# Stepwise swaps in a minibinder for a DUF1758 protein

Target, a DUF1758 domain-containing protein from Heterorhabditis bacteriophora (possibly a single domain): MVCLPCRRVKKPAATINVWFIVNKGSNYSFLAKETIEALIGKNDPFPNALRVAMQDPGSKIECHISPSDGNFADANVLVMQTLRILKVSIDVD

Starting binder, 94 residues: SLPPSVSRRDIAAARRYLRRRGVPLLRLRLPGGRVSYALALPEKISVAEVARITRDFLARSPSPAFRRLARRRDLSDPEFLEAFLEFLAEAERQ

Predicted complex (target, then binder):
């Protein structure tokens, strides 16, 4: 799990701190419905996918709605590839 | 009050234990040089199981700060893991 400050890309929005499960096996990053609602606010239609700035305000990470079943159901999930996109270095020790 | 710091040796022991248990504790260098920590959860393991594995290690640690953290029974499993990772990040700043 890792905490990253997140903001939606396309519209003025507040930055919120999001705790992610870090996963090696997934091709997609996922956001729980509650996290998406917090990012978009009450007045916007619920999207199928959301572009999010994570840590770096210039980043643009495509996130999908978290599945409702499985071990990580309704969880925020960050794939290892996204850490590389964010230029986060991982110490190999 | 400020928590007592953990040693680099204590952090290294946690990393070795969690790696052996299949839950790597990643040390992250963020843009700007800040250090943080992450747990990489495999798909076959639940958050509850990772929390149990982590508490078990902390409860047996020679570090009083780690043992105190293991005794936080007021925390849910996710809250406990968040507190653990925040504690490690804070220790890196000291």
């Amino acid at each position: 799990m890792v905490c990253l400050p997140c903001r939606r890309v396309k519209k003025p929005a507040a930055t919120i701190n999001v705790w992610f499960i870090v996963n090696k096996g997934s091709n997609y990053s996922f956001l729980a419905k509650e996290t998406i609602e917090a990012l978009i606010g009450k007045n916007d239609p619920f999207p199928n996918a959301l572009r999010v700035a994570m840590q770096d305000p210039g980043s643009k990470i495509e996130c999908h709605i978290s599945p409702s079943d499985g071990n990580f159901a309704d969880a925020n999930v960050l794939v290892m590839q996204t850490l590389r996109i964010l230029k986060v270095s991982i110490d190999v020790d | 009050s400020l928590p007592p710091s953990v040693s680099r040796r204590d952090i290294a022991a946690a990393r070795r234990y969690l790696r052996r248990r299949g839950v790597p504790l990643l040390r992250l260098r963020l843009p700007g040089g800040r250090v943080s920590y992450a747990l990489a959860l495999p798909e076959k393991i639940s958050v509850a199981e990772v929390a149990r594995i982590t508490r078990d290690f902390l409860a047996r640690s020679p570090s009083p700060a780690f043992r105190r953290l293991a005794r936080r029974r007021d925390l849910s499993d996710p809250e406990f893991l968040e507190a653990f990772l925040e504690f490690l990040a804070e220790a890196e700043r000291q």

The site combined exposed strand edges with nonpolar patches. The binder's first strand paired with target Ser89 and Asp91 and rested against target Met80, Val88 and Ile90. Its second strand paired with target Met1 and Val22 and touched target Val2, Ile21 and Phe72, while its fourth helix covered target Met1 and Trp19.

All structures and outcomes here were computed, and no affinity was measured. Each step applied swaps to the best binder so far, called the reference.

## 1. Arg29Gln, Leu39Pro, Leu41Asn

Binding-wise, this variant was predicted to be impaired. No reliable complex emerged. In the reference, the three strand residues formed backbone hydrogen bonds with target Ser89, Met1 and Val22, respectively. Proline lacks an amide hydrogen for strand pairing, and asparagine is a polar substitute for a leucine lying against target Ile21 and Phe72. Either could have contributed.

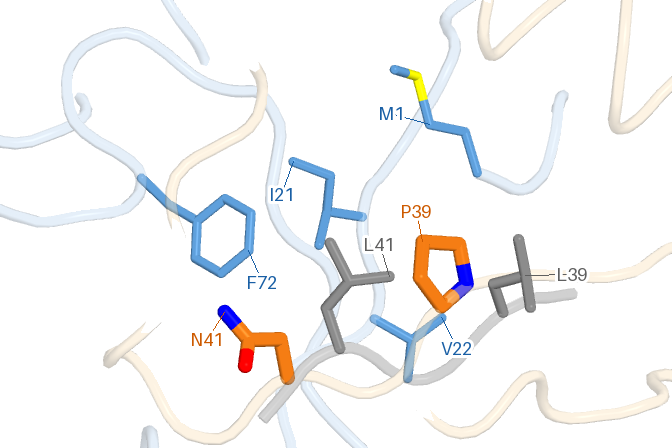
Leu41Asn and Leu39Pro near target Met1, Ile21, Val22 and Phe72, with old side chains gray, new ones orange and target residues blue. Throughout, dashed lines are the polar contacts of just the one model drawn; a bond that most other predictions lack is treated as absent in the text.

## 2. Ala40Asn, Pro42Trp, Glu43Thr

Carrying these swaps, the binder was predicted to be much weaker than the reference. Its placement became uncertain. Binder Ala40 and Pro42 had only grazed target Val22 and Phe72, while the Glu43 backbone bonded to target Asn71. Exchanging a rigid proline for bulky tryptophan may have reshaped this loop.

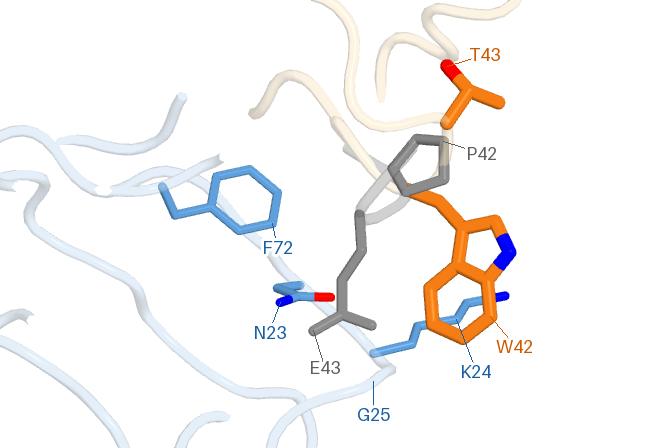
Pro42Trp and Glu43Thr near target Asn23, Lys24, Gly25 and Phe72.

## 3. Leu30Met, Ser36Gln, Leu41Val, Glu82Arg

These swaps favored binding in the prediction, and all four were carried forward. Binder Gln36 reached the backbone of target Cys3 with a hydrogen bond that the shorter serine had not made. The others preserved their contacts: Met30 with target Val88, Val41 with target Ile21, Val22 and Phe72, and Arg82 with target Met1 and Trp19. Valine also suits strands well. Elsewhere, binder Arg15 gained a salt bridge to target Asp93. No single swap could be credited.

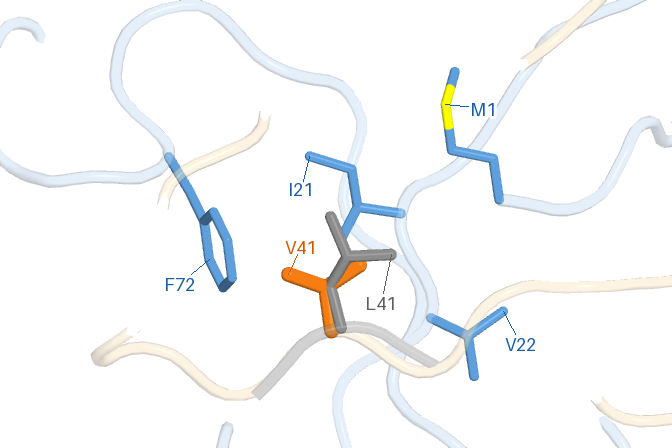
Leu41Val near target Met1, Ile21, Val22 and Phe72.

## 4. Arg15His, Arg27Tyr

Predicted binding was severely impaired, and no dependable pose remained. Binder Arg15, in the first helix, had formed a salt bridge with target Asp93, and Arg27, in the first strand, had formed one with target Asp91. Tyrosine is neutral and histidine mostly so, which suggested that this acidic edge was left without its positive partners.

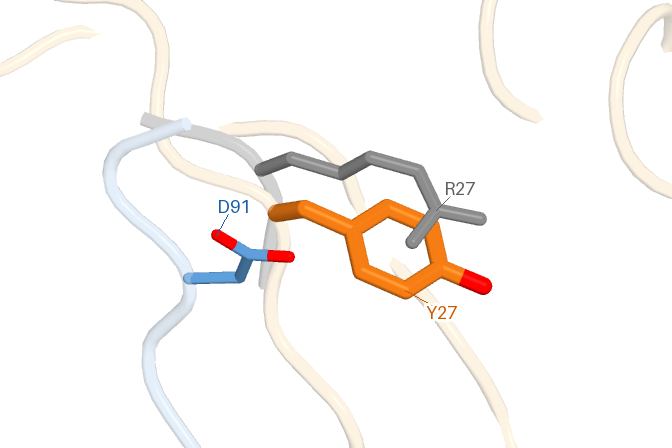
Arg27Tyr beside target Asp91.

## 5. Leu39Gly, Ile45Leu, Leu81Ile, Leu85Val

With these swaps, the binder was expected to bind far more weakly. It could not be docked convincingly. Binder Leu39 had paired with target Met1, and Leu81 and Leu85 had covered that same residue, while Ile45 was peripheral. Flexible glycine may have loosened the strand, and two beta-branched residues may have strained the helix.

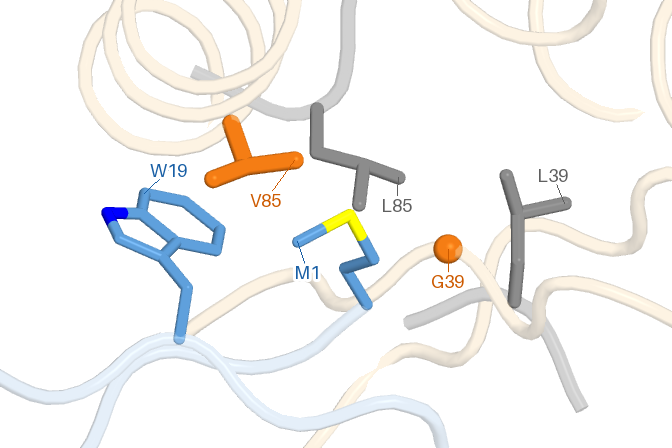
Leu85Val and Leu39Gly near target Met1 and Trp19.

## 6. Arg27Gln, Leu39Met, Ala40Met, Val47Ala

This combination disfavored binding in the model. Binder Gln27 and Met39 kept their backbone bonds, but neutral glutamine lost the salt bridge and side-chain packing with target Asp91. In the second helix, Ala47 no longer reached target Ile21 as valine had. Binder Met40 gained contact with target Lys24 and Met80, apparently too little to compensate.

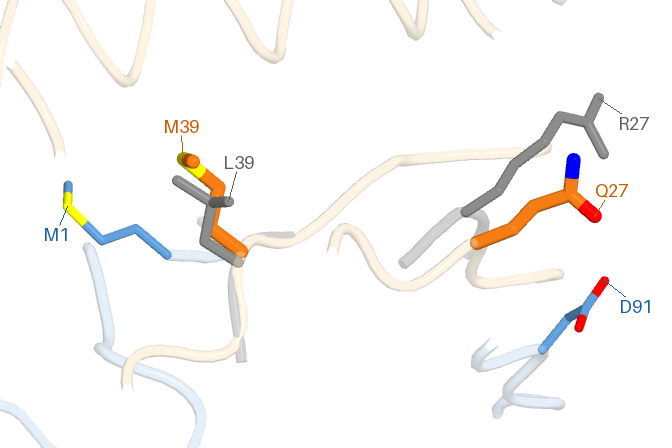
Arg27Gln and Leu39Met with target Asp91 and Met1.

## 7. Arg29Pro, Ile45Leu, Arg82Ser, Leu85Phe

Computed binding was greatly impaired. The binder had no well-defined position on the target. Its Arg29 had paired with target Ser89 and formed a salt bridge to target Asp91, and proline would be expected to disrupt both. The helix swaps also altered two side chains covering target Met1 and Trp19, so the cause stayed unresolved.

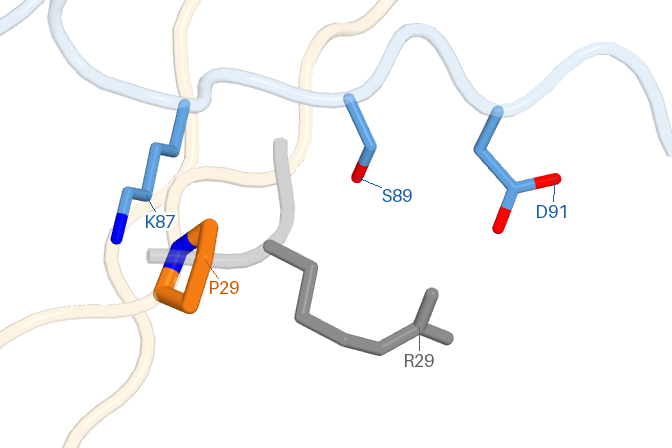
Arg29Pro near target Lys87, Ser89 and Asp91.

## 8. Arg29His, Ala40Met

Carrying this pair, the binder was predicted to be about as strong as the reference, which stayed in place. Binder His29 lost the salt bridge to target Asp91 but kept the backbone pairing with target Ser89. Binder Met40 filled space against target Val22 and Met80, while Gln36 lost its bond to target Cys3. Gains and losses may have cancelled, but the charge at binder position 29 appeared dispensable here.

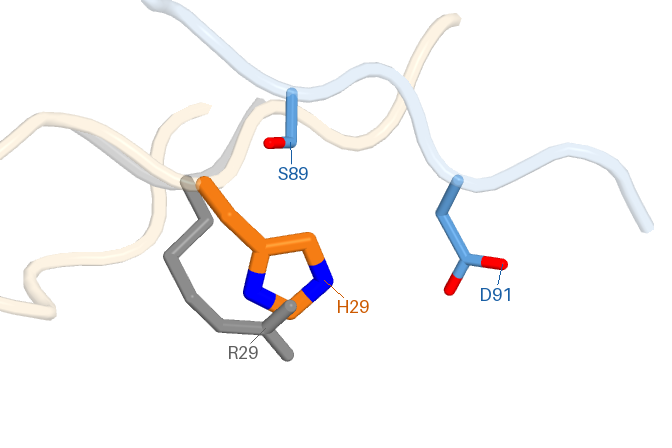
Arg29His near target Ser89 and Asp91.

## 9. Leu26Val, Gln36Ser, Ala38Phe, Leu39Ala

These strand swaps strongly disfavored modelled binding and left no credible pose. Binder Leu26 had touched target Ile90, Gln36 had bonded to target Cys3, and Leu39 had paired with target Met1. All three side chains became smaller. Binder Ala38 had sat directly against target Val2, where a phenyl ring may not have fitted.

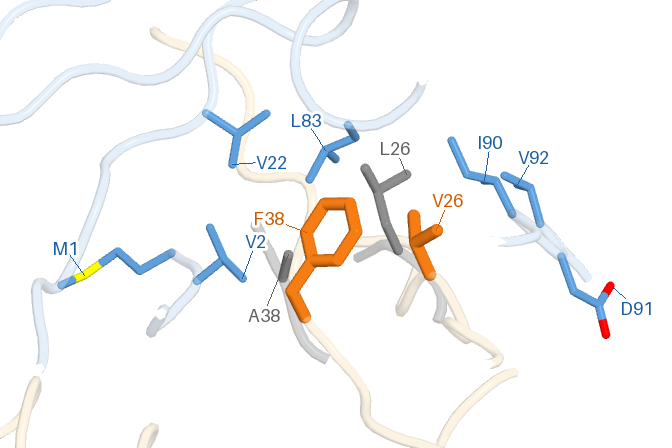
Ala38Phe and Leu26Val near target Met1, Val2, Val22 and Ile90.

## 10. Arg15Trp, Ser46Thr, Leu85Tyr

Binding-wise, the variant was predicted to be badly impaired. No trustworthy arrangement was found. Tryptophan could not replace the salt bridge from binder Arg15 to target Asp93, and tyrosine may have crowded target Met1 and Trp19, where leucine had fitted. Binder Ser46 had only brushed target Asn71.

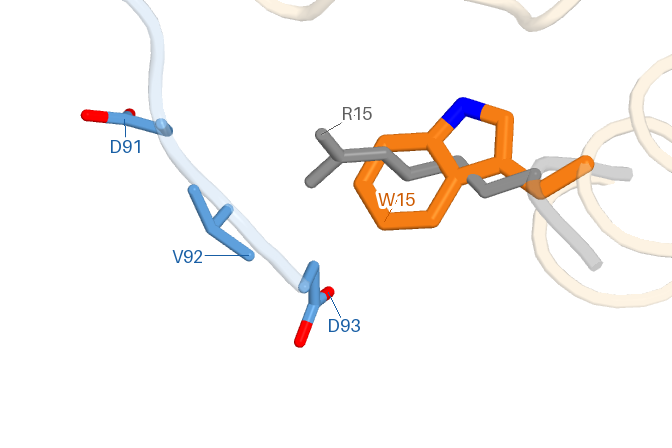
Arg15Trp near target Asp91, Val92 and Asp93.

## 11. Arg15Lys, Ala40Glu

With this pair, the binder was expected to be essentially no different in strength, and the reference was retained. Binder Lys15 lost the hydrogen bond to the backbone of target Asp91 but kept the salt bridge to target Asp93, while Glu40 reached target Met80. Together with steps 4 and 10, this suggested that positive charge mattered more at binder position 15 than arginine's particular shape.

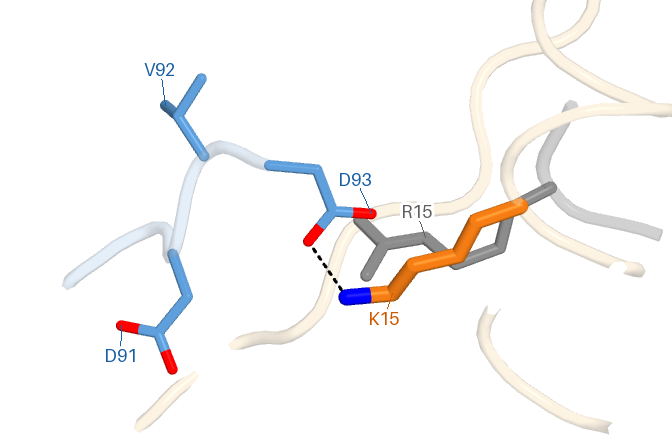
Arg15Lys near target Asp91, Val92 and Asp93.

## 12. Lys44Asp, Arg82Tyr

These swaps disfavored predicted binding, and the pose became doubtful. Binder Arg82 had laid its long, flexible chain against target Met1 and Trp19, a fit that a rigid ring might not reproduce. Binder Lys44 had scarcely met target Asn71, although reversing its charge could also have mattered.

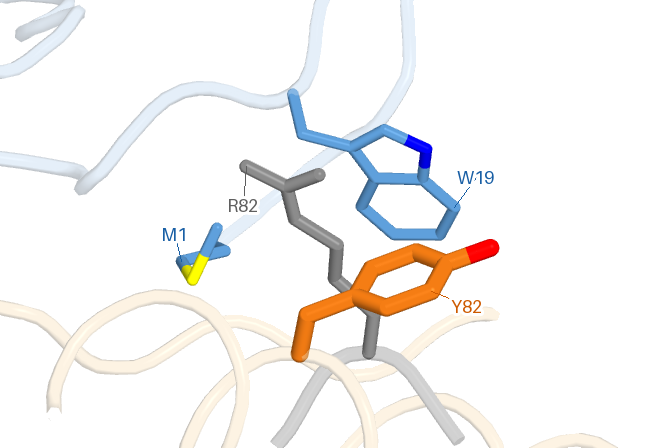
Arg82Tyr near target Met1 and Trp19.

## 13. Pro4Gly, Glu43Asp, Leu85Thr

Modelled binding was greatly improved, and this variant became the reference. In the loop, binder Asp43 kept the backbone bond to target Asn71 and added hydrogen bonds to target Asn23 and Asn27. The shorter side chain seemed to place its carboxylate better. In the helix, Thr85 traded leucine's packing for a hydrogen bond to the backbone of target Met1, while binder Leu39 lost its own bond to that residue. Binder Gly4 made no lasting contact. The new polar bonds plausibly explained the gain, though neither swap was tested alone.

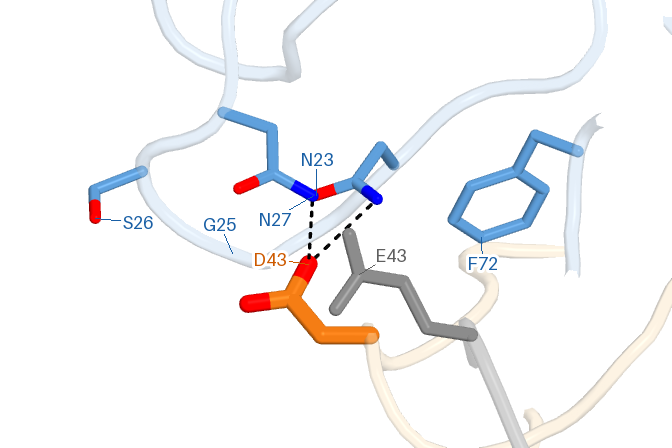
Glu43Asp near target Asn23, Gly25, Ser26, Asn27 and Phe72.

## 14. Met30Lys, Thr85Phe

Carrying these swaps, the binder was predicted to be far weaker. The complex was no longer well defined. Lysine put a charge where binder Met30 had rested on nonpolar target Val88, and phenylalanine removed the hydroxyl available to bond with target Met1. As in steps 7 and 10, an aromatic at binder position 85 accompanied a steep drop.

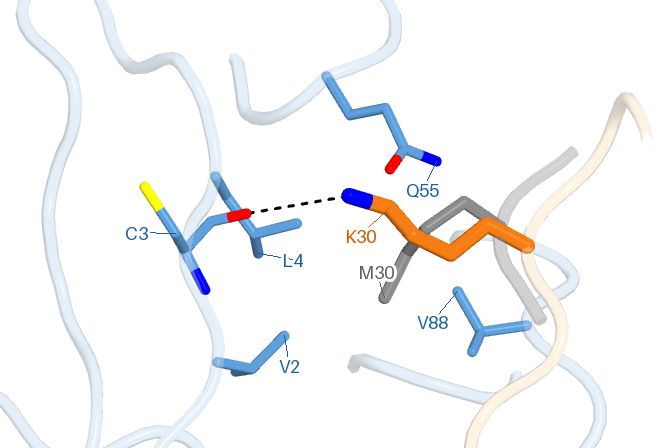
Met30Lys near target Val2, Leu4, Gln55 and Val88.

## 15. Leu39Ala, Arg82Ser

This pair strongly disfavored computed binding, with no convincing pose. Serine was probably too short to cover target Trp19 as binder Arg82 had. Binder Leu39 had by then only light contact with target Met1 and Val22, so any cost of shortening it may have come through the binder's own fold.

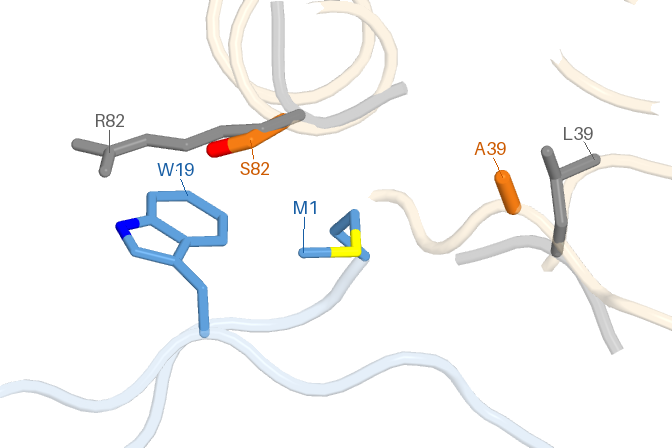
Arg82Ser and Leu39Ala near target Met1 and Trp19.

## 16. Ile11Leu, Leu26Phe, Met30Arg, Val41Trp

Predicted binding was heavily impaired, although the binder still docked. Its Arg30 left target Val88 for a hydrogen bond with target Gln55, and Phe26 lost contact with target Val92. Binder Trp41 added contact with target Met1 but lost the backbone pairing with target Lys24, while Leu11 stayed off the interface. Larger side chains may have shifted the strands, though the contacts did not fully explain so large a loss.

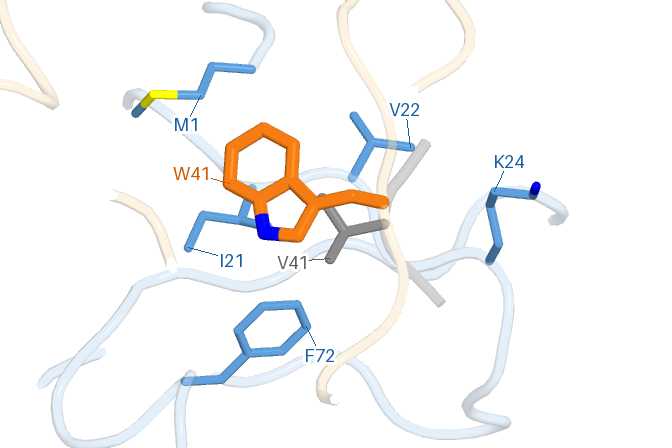
Val41Trp near target Met1, Ile21, Val22, Lys24 and Phe72.

## 17. Pro24Asp, Lys44Ser

With these swaps, the binder was expected to be stronger, and both were kept. In the first strand, binder Asp24 formed a salt bridge with target Lys24, which proline had only skimmed. Binder Ser44, like the lysine before it, hardly touched target Asn71. Elsewhere, binder Arg29 regained its salt bridge to target Asp91. The new charge pair offered the likeliest explanation, though it was not isolated.

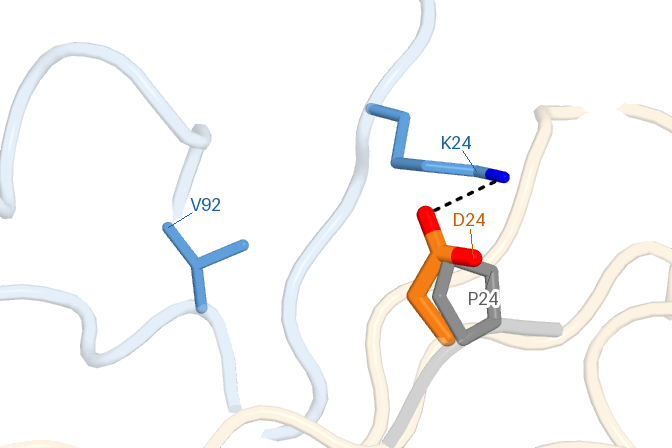
Pro24Asp near target Lys24 and Val92.

## 18. Val47Tyr, Leu81Tyr

These helix swaps disfavored binding in the model. Binder Tyr47 kept the backbone bond to target Asn71 and added packing on target Ile21, Phe72 and Ala75. Binder Tyr81 reached target Ile21 as well as Met1. The contacts did not explain the decline well, although two rings converging on one patch may have crowded it.

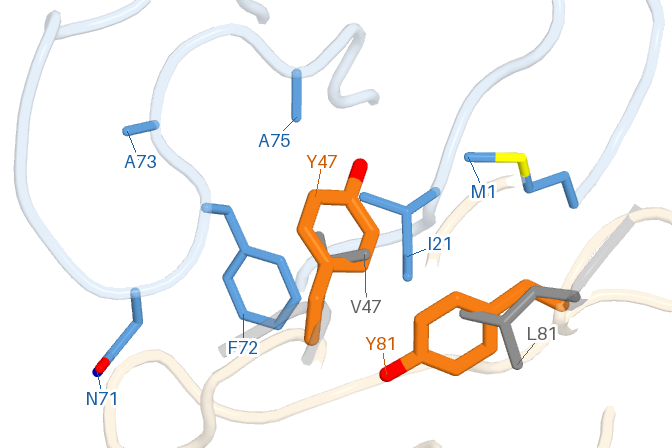
Val47Tyr and Leu81Tyr near target Met1, Ile21, Asn71, Phe72 and Ala75.

## 19. Arg34Glu, Pro78Leu

Binding-wise, the variant was predicted to be improved, and both swaps were carried forward. In the fourth helix, binder Leu78 made a nonpolar contact with target Ala75, whereas proline had only grazed target Met1. Binder Glu34 made no persistent contact, and arginine had barely reached target Cys3. Binder Tyr37 also gained backbone pairing with target Met1, so a small resettling of the interface may have helped.

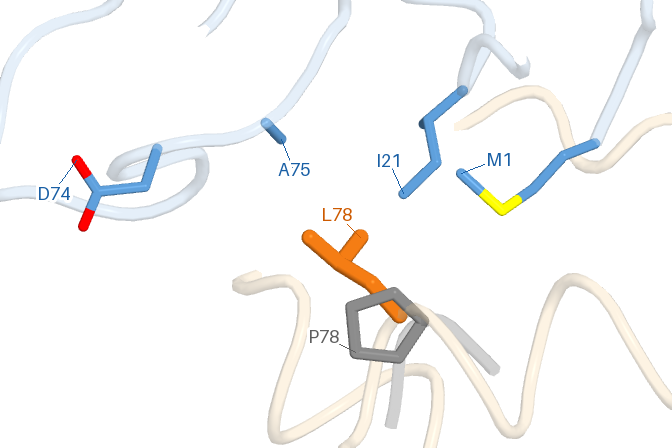
Pro78Leu near target Met1, Ile21, Asp74 and Ala75.

## The resulting design

The best design combined the swaps from steps 3, 13, 17 and 19. It had a confidently modelled interface and was predicted to bind far better than the starting binder.

Final sequence: SLPGSVSRRDIAAARRYLRRRGVDLLRLRMPGGEVQYALAVPDSISVAEVARITRDFLARSPSPAFRRLARRRDLSDLEFLRAFTEFLAEAERQ

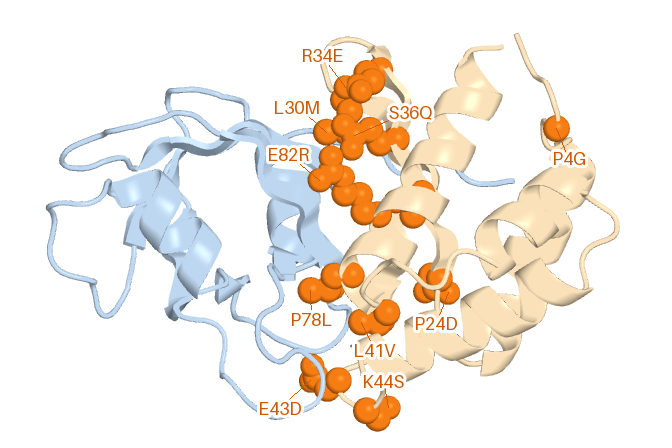
The whole final complex, with the target pale blue, the binder pale orange and side chains that differ from the start as orange spheres.

## What the predictions favored

The predictions favored two intact binder strands, one pairing with target Ser89 and Asp91 and the other with target Met1, Val22 and Lys24. Their packing came from modest nonpolar side chains: binder Leu26, Leu28 and Met30 on target Met80, Val88 and Ile90, Ala38 on target Val2, and Val41 with the helical Val47 on target Ile21 and Phe72. Binder Leu78 and Leu81 extended that cover to target Ala75 and Met1.

Around this core, the favored designs had positive residues at binder positions 15 and 27, facing target Asp93 and Asp91, and aspartate at 24, facing target Lys24. They supplied hydrogen bonds from binder Gln36 to target Cys3, Asp43 to target Asn23 and Thr85 to target Met1, and kept a long side chain at binder position 82 over target Trp19.

The predictions argued against proline or glycine in the paired strand segments, charge at binder position 30, replacing binder Leu39, and new aromatic rings at the interface, particularly at binder position 85. Because swaps always came in groups, each of these preferences remained an inference.